How can a small protein grip a surface that mixes oily side chains with charged groups and exposed backbone? It must cover the nonpolar patches while giving polar atoms partners to replace the water they lose. This site on 7,8-dihydroneopterin aldolase from Microbacteriaceae poses that problem for a 75-residue minibinder.

Target sequence: MSAAATSPHDGGLGPLPLDRIRVTGLKAFAHHGVFEHERENGQLFVIDVEVRLPLGPAAGGDDLASTVHYGELSEQVVAAVERDPVDLIETVAERIAAVALSWPAVRETTVTVHKPSAPITVPFDDVSVTITRRPTPASPAAAQPASAPEGPA

Starting binder: GKLYWVFQYLDEDGEPLRSLYQIAKSEQIVAEVRRMFREYVEEQGVEGEFFAERLTQREYFEGMRRMNEEWEAKQ

Co-folded model of the target and the binder:
Amino acid sequence: MSAAATSPHDGGLGPLPLDRIRVTGLKAFAHHGVFEHERENGQLFVIDVEVRLPLGPAAGGDDLASTVHYGELSEQVVAAVERDPVDLIETVAERIAAVALSWPAVRETTVTVHKPSAPITVPFDDVSVTITRRPTPASPAAAQPASAPEGPA
Amino acid sequence: GKLYWVFQYLDEDGEPLRSLYQIAKSEQIVAEVRRMFREYVEEQGVEGEFFAERLTQREYFEGMRRMNEEWEAKQ
């Protein structure tokens, strides 16, 4: 008989939400969009990024390696937005989520991409896309064959 | 309160080389976008004269519509 862990739904209070680090209002000038004037001239994009992870370990040991360096994360996010123009802000959001999830401690990320000067021709307040992503679970068997040995020299 | 602006680089004949229509919540954002746009365009080697103009909301959306239509017609 496996002593599998019991689900948190067995009559107790639900699990507490994960702790989080949130950076809002990151500004990046970039050329995403379907219109040629967007590709040629660029525009401001504004990013909010939130990463969720337990913060207790870092705080308990005063340990930078157990958390996410939000200055570094911010620089990585801005750099990711500034390069390689794409058509959709949904694609930009996925790229940012991938950056956030590259940090090993991160259990979940929420990303919002704002496009305040989108080429909408009627008055509007804002347009944005928000996504939430989690790391892809490690393959359980990792029975992926080991990569072929390094090719012959 | 929204602010509506256009930033342009114009050639010697006054024709636009680059035009960015910007909506901003604050003068601080206007200044930041102005700097970022100027840095980008100048890094691309564009040799025009920079102009910035605050617009009414109507002027902004008419300008955006015209810009969309002009670029679509060229494609």
């Amino acid at each position: 008989m496996s002593a599998a862990a019991t689900s948190p739904h067995d009559g107790g209070l639900g699990p507490l939400p994960l702790d989080r680090i949130r950076v809002t209002g990151l500004k990046a000038f970039a050329h995403h969009g379907v219109f040629e004037h967007e590709r040629e001239n660029g525009q401001l994009f504004v990013i909010d990024v939130e990463v969720r992870l337990p913060l207790g370990p870092a705080a308990g040991g005063d340990d930078l390696a157990s958390t996410v360096h939000y200055g570094e994360l911010s620089e990585q996010v801005v750099a990711a937005v500034e390069r390689d123009p794409v058509d959709l802000i949904e694609t930009v959001a996925e790229r940012i989520a991938a950056v956030a999830l590259s940090w090993p401690a991160v259990r979940e990320t929420t990303v919002t991409v704002h496009k305040p000067s989108a080429p909408i021709t009627v008055p509007f307040d804002d347009v944005s896309v928000t996504i939430t992503r989690r790391p892809t679970p490690a393959s359980p068997a990792a029975a992926q064959p080991a990569s072929a040995p390094e090719g012959p020299a | 309160g929204k602010l509506y602006w256009v930033f342009q680089y114009l050639d010697e004949d006054g024709e636009p080389l680059r035009s960015l229509y910007q909506i901003a919540k604050s003068e601080q954002i206007v200044a930041e976008v102005r700097r970022m746009f100027r840095e980008y365009v100048e890094e691309q080697g564009v040799e025009g004269e920079f102009f910035a103009e605050r617009l009414t909301q109507r002027e902004y959306f008419e300008g955006m519509r015209r810009m969309n239509e002009e670029w679509e017609a060229k494609q």

All structures and binding outcomes here are computed predictions, and none comes from an assay. Each design makes substitutions in the baseline, the best binder so far, and they carry forward only if predicted binding improves.

## Design 1: I29E and M67L

The binder's Ile29, in its first helix, grazes target Lys27 and Leu44, while Met67, in its second, rests against target His37. Is the I29E and M67L variant better, worse or tied?

Better, by prediction, and it becomes the baseline. Glu29 settles against Leu44 and Leu67 keeps the His37 contact, although binder Gln22 loses its hydrogen bond to target Ser117. Closer packing may help, but neither substitution can be credited alone.

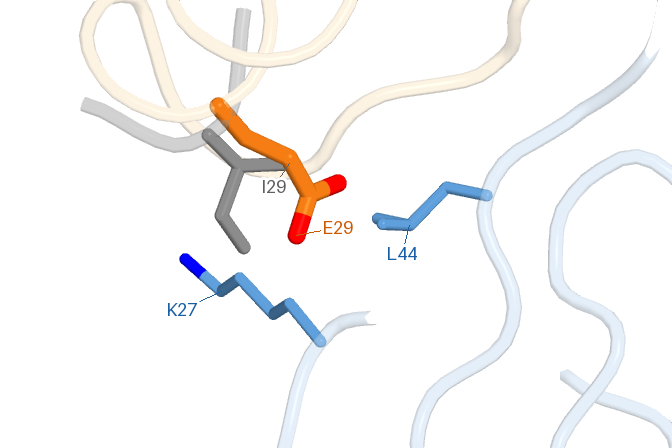
I29E is shown with the old side chain in gray, the new one in orange, and target Lys27 and Leu44 in blue. In every panel, a dashed line is a polar contact in that particular model; the description keeps to bonds found in a majority of the models.

## Design 2: K74R

Lys74, in the binder's second helix, forms a salt bridge with target Glu36. Would you keep K74R or drop it?

Either way, predicted binding hardly shifts, so the baseline stands. Arg74 only brushes Glu36, which suggests the bridge contributes little.

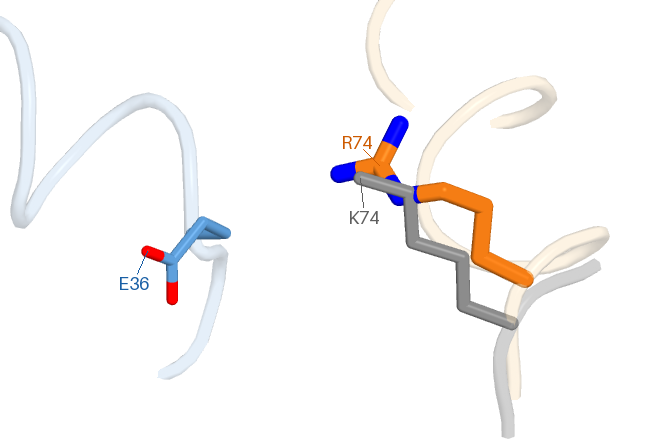
K74R is shown beside target Glu36.

## Design 3: I23Y and N68Q

Ile23, on the binder's second strand, touches target Phe124 and makes a backbone hydrogen bond to Ser117. Asn68, in the second helix, touches target Phe35 and hydrogen-bonds to His37 and the Pro119 backbone. Do I23Y and N68Q improve complementarity?

No, predicted binding worsens sharply. Tyr23 keeps the backbone bond but trades Phe124 for target Pro116 and the Asp125 backbone, which binder Lys2 releases. Gln68 loses both hydrogen bonds, perhaps because its amide reaches too far, though either substitution could be responsible for the decline.

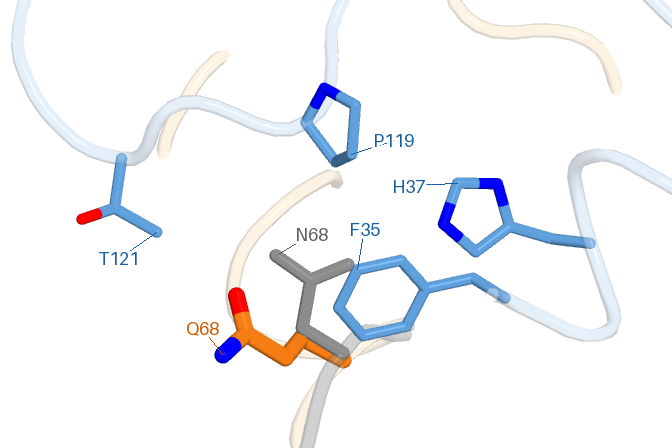
N68Q is shown among target Phe35, His37, Pro119 and Thr121.

## Design 4: N68F and W71E

Binder Asn68 links target His37 and Pro119, and Trp71, a helical turn away, lies against target Phe35 and Glu36. Would N68F with W71E be a step backward?

Yes, modelled binding worsens. Phe68 contacts target Phe35, Pro119 and Thr121, but its ring cannot reproduce asparagine's hydrogen bonds. Glu71 adds bonds to the Glu36 and His37 backbones and the His37 side chain, apparently too little compensation.

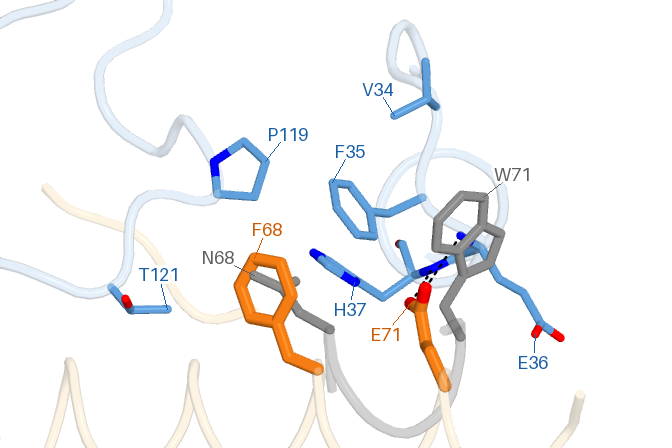
N68F and W71E are shown with target Phe35, Glu36, His37 and Pro119.

## Design 5: F61Y

Phe61, in the binder's second helix, lies along the target loop from Ile120 to Phe124. Does F61Y come out better, worse or level?

Better in the prediction, so Tyr61 joins the baseline. Its ring covers Thr121 through Phe124 with no new hydrogen bond. A hydroxyl may suit a partly exposed position, but the contacts do not explain the gain.

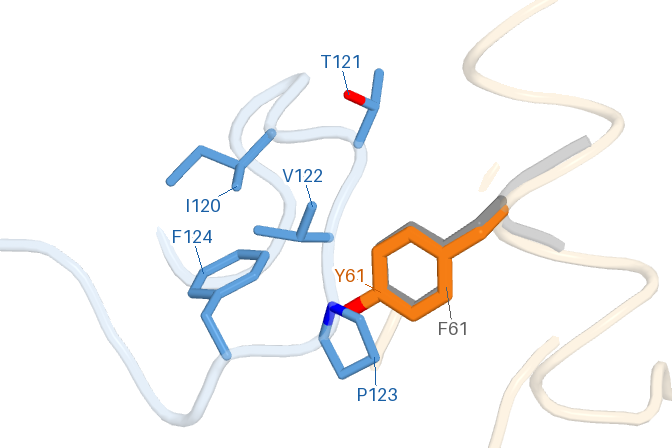
F61Y is shown along target Ile120 to Phe124.

## Design 6: R18E and I23V

On the binder's second strand, Arg18 touches target Asn41, while Ile23 touches target Phe124 and bonds to Ser117. Is the R18E and I23V variant worth keeping?

Drop it, as predicted binding suffers badly. Val23 retains the backbone bond but loses Phe124, and Glu18 scarcely reaches target Glu40 and Asn41. Lost packing and repulsion from Glu40 are both plausible causes.

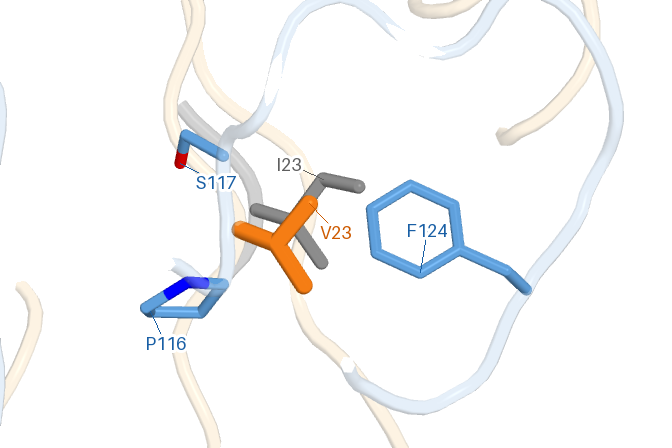
I23V is shown with target Pro116, Ser117 and Phe124.

## Design 7: N68F

Binder Asn68 sits against target Phe35 and bonds to His37 and Pro119. Does N68F alone improve the fit?

No, computed binding is far worse. Phe68 touches target Phe35 and Thr121 but makes neither hydrogen bond, which probably explains the loss. The milder decline in design 4 hints that Glu71 partly compensates there, although the baselines differ.

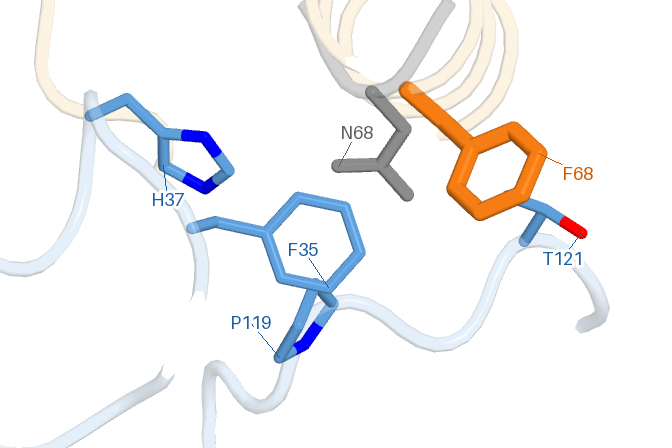
N68F is shown among target Phe35, His37, Pro119 and Thr121.

## Design 8: Q44K and M64I

Gln44, in the binder's first helix, has no lasting target contact, while Met64, in the second, leans on target Pro119. Would Q44K with M64I set the binder back?

No, it is a predicted step forward, and both enter the baseline. Lys44 stays off the interface, Ile64 keeps Pro119, and binder Lys74 gains a salt bridge to target Glu36. The stiffer isoleucine may suit the proline ring, or the added positive charge may suit this acidic target.

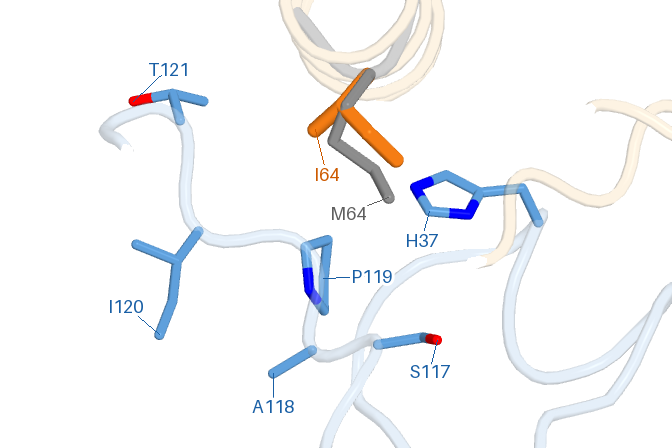
M64I is shown with target His37 and Ser117 to Thr121.

## Design 9: E42R and K74R

Glu42, in the binder's first helix, has no regular target partner, and Lys74 pairs with target Glu36. How would you rate E42R with K74R: better, worse or tied?

A predicted tie, so neither is adopted. Arg42 finds no partner and Arg74 preserves the salt bridge, leaving the interface chemistry much the same.

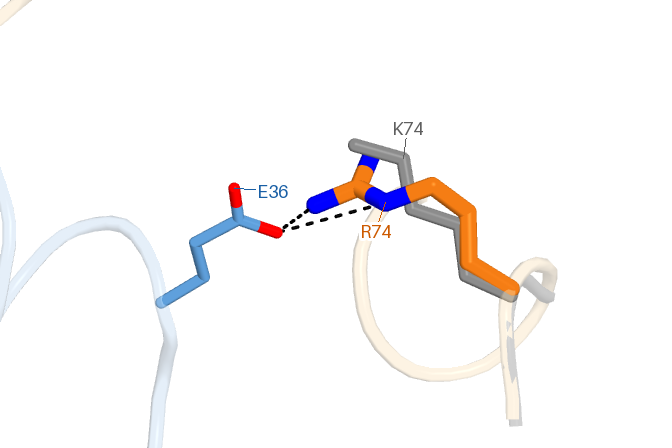
K74R is shown near target Glu36.

## Design 10: K2Y and N68S

Lys2, in a binder loop, forms a salt bridge with target Asp125 and bonds to the Phe124 backbone. Binder Asn68 bonds to target His37 and Pro119. Would you keep or drop K2Y with N68S?

Drop it, because expected binding falls steeply. Tyr2 hydrogen-bonds to Asp125 but gives up the charge pair, and Ser68 seems too short to span asparagine's partners. Both losses may contribute.

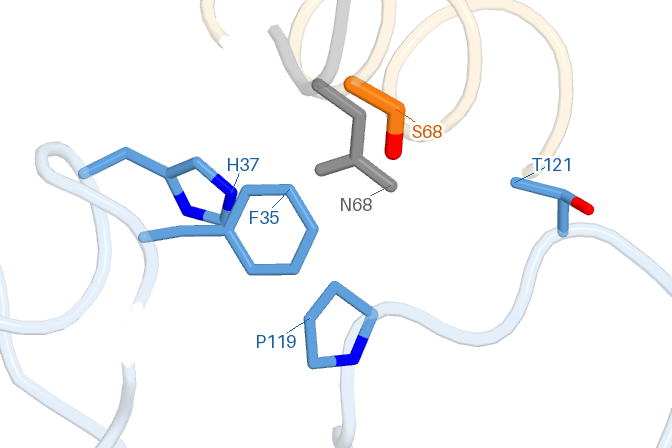
N68S is shown among target Phe35, His37, Pro119 and Thr121.

## Design 11: S19L

Ser19, on the binder's second strand, makes a backbone hydrogen bond to target Asn41. Does S19L make the surfaces more complementary?

No, predicted binding weakens. Leu19 keeps the bond but adds no packing, and binder Leu20 shifts from target Asn41 to Gln43. The extra bulk may disturb how the strand sits.

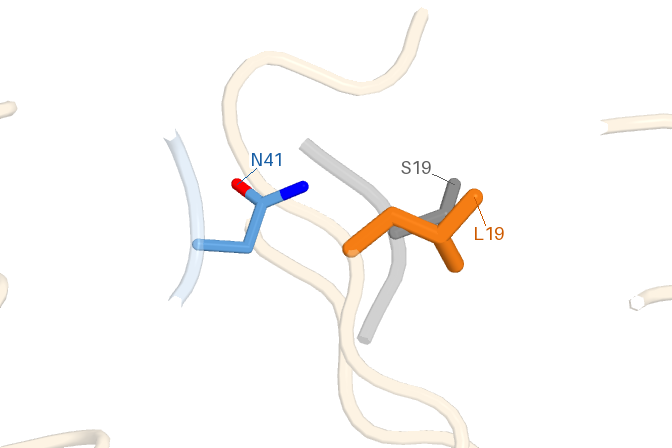
S19L is shown beside target Asn41.

## Design 12: R18Y

Binder Arg18 now lies against target Glu40 and bonds to its backbone. Would R18Y be a step backward?

No, the prediction is more like standing still, and Arg18 stays. Tyr18 keeps the packing while binder Tyr40 picks up a bond to the same backbone, possibly offsetting the one lost.

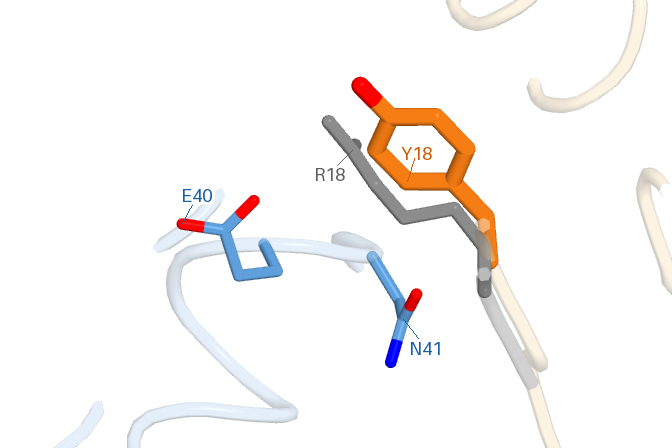
R18Y is shown with target Glu40 and Asn41.

## Design 13: Y40R

Tyr40, in the binder's first helix, rests on target His31. Is Y40R better, worse or a tie?

A computed tie, leaving the baseline unchanged. Arg40 lies against target Phe29 and hydrogen-bonds to its backbone and to His31. The cost of ordering and desolvating arginine may cancel those gains.

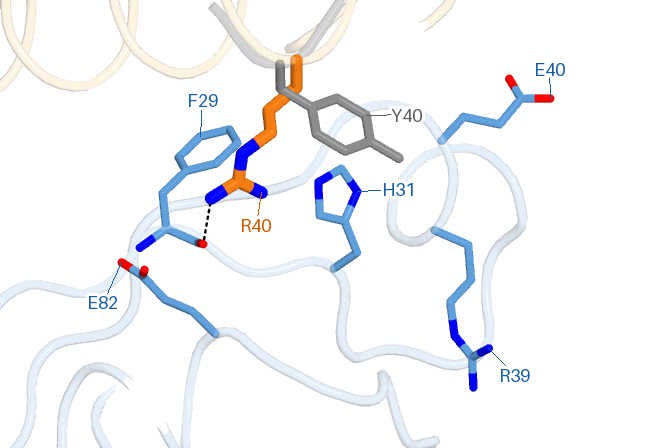
Y40R is shown with target Phe29, His31, Arg39, Glu40 and Glu82.

## Design 14: L20I

Leu20, on the binder's second strand, nestles against target Phe29 and Asn41. Should L20I stay or go?

It should go, since predicted binding suffers. Ile20 keeps Phe29, but both it and binder Phe37 lose Asn41. Branching nearer the backbone probably fits this space less well.

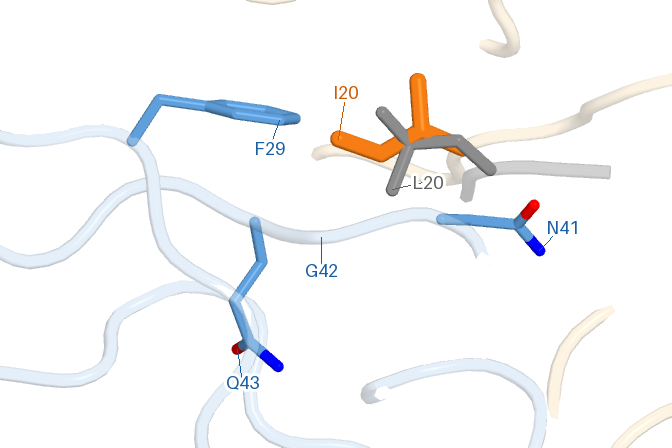
L20I is shown with target Phe29, Asn41, Gly42 and Gln43.

## Design 15: S19L and I64V

Binder Ser19 bonds through its backbone to target Asn41, and binder Ile64 covers target Pro119. Do S19L and I64V improve complementarity?

No, modelled binding worsens. Both contacts survive, but binder Leu20 again leaves Asn41. Since S19L is unfavorable alone, the effect of the smaller Val64 is unclear.

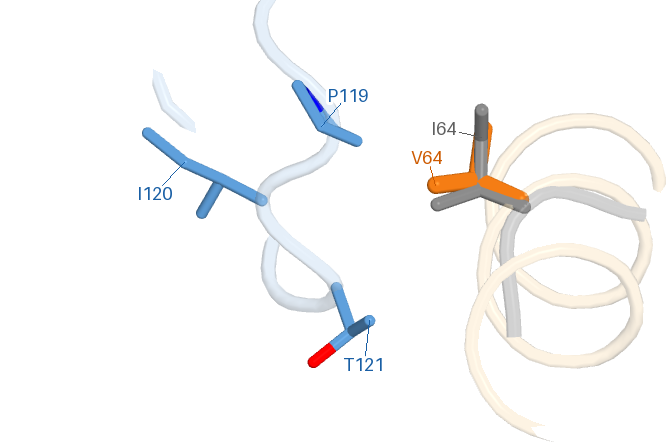
I64V is shown with target Pro119, Ile120 and Thr121.

## Design 16: S19Y and E29M

Binder Ser19 bonds to target Asn41, while binder Glu29 touches target Leu44. Would S19Y with E29M lose ground?

Yes, predicted binding declines. Tyr19 keeps its backbone bond and reaches target His37, and Met29 keeps Leu44, but binder Leu20 and Phe37 lose Asn41. Bulk at position 19 is again a suspect, though Met29 may share the blame.

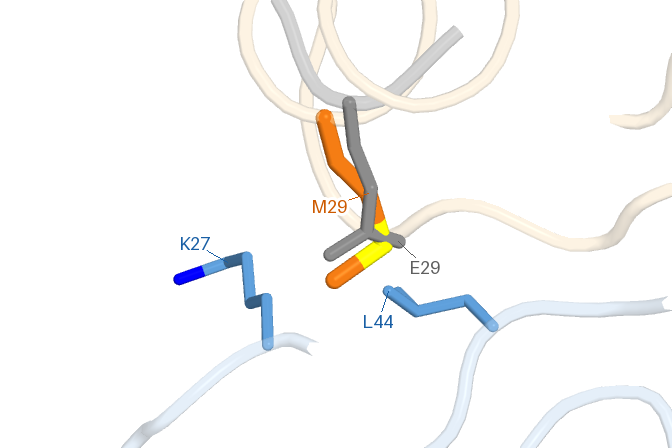
E29M is shown with target Lys27 and Leu44.

## Design 17: L67Y

Leu67, in the binder's second helix, sits against target His37. Would you keep L67Y?

No, expected binding suffers. Tyr67 still touches His37, so the contacts offer no clear explanation. The larger ring may be harder to accommodate.

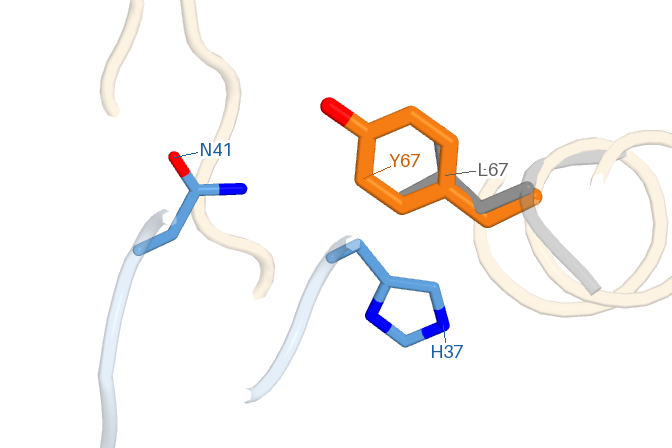
L67Y is shown with target His37 and Asn41.

## Design 18: V33N

Val33, in the binder's first helix, meets target Leu44. Does V33N improve the match?

No, predicted binding is much worse. Asn33 still touches Leu44, but its amide likely sheds water against a hydrocarbon surface that offers no hydrogen bond in return.

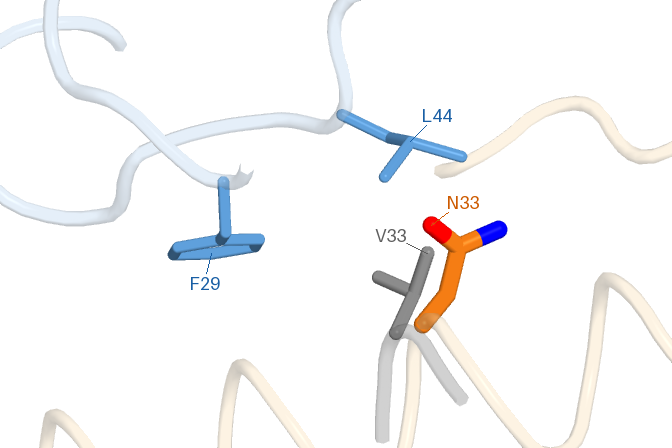
V33N is shown with target Phe29 and Leu44.

## What does this target want from a binder?

The best overall is design 8, which carries I29E, Q44K, F61Y, M64I and M67L. It is predicted to bind far better than the starting binder, with a confidently modelled interface.

Final sequence: GKLYWVFQYLDEDGEPLRSLYQIAKSEQEVAEVRRMFREYVEEKGVEGEFFAERLTQREYYEGIRRLNEEWEAKQ

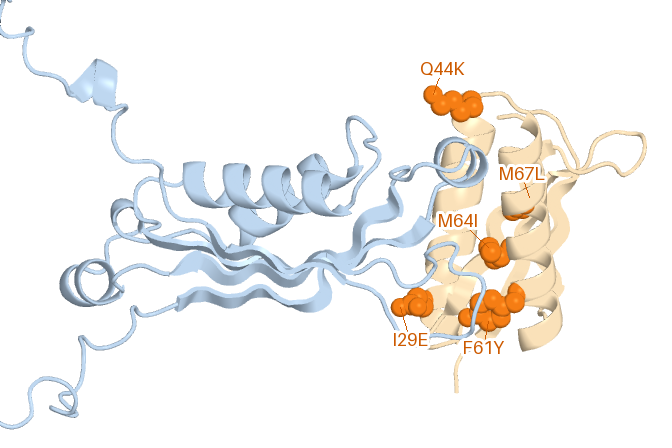
The final complex shows the target in pale blue and the binder in pale orange, with side chains that differ from the start as orange spheres.

The predictions favor asparagine at binder position 68, where it links target His37 to the Pro119 backbone. Every design replacing it fares worse, although only phenylalanine is tried alone. Along the same helix, they favor Tyr61 over phenylalanine against the target loop around Val122, and Leu67 over tyrosine against target His37. Nonpolar Ile64 covers Pro119, though its benefit is never isolated.

On the binder's second strand, they favor a small Ser19 and leucine at position 20, against target Asn41 and Phe29. In the first helix, they favor nonpolar Val33 against target Leu44. Paired substitutions give weaker support for binder Ile23 on target Phe124, binder Lys2 beside target Asp125, and binder Glu29 on Leu44.

Binder positions 18, 40 and 74 tolerate R18Y, Y40R and K74R without predicted gain. The changes to avoid are bulk at 19, branching near the backbone at 20, a polar amide at 33, a large ring at 67, and anything that gives up the hydrogen bonds at 68.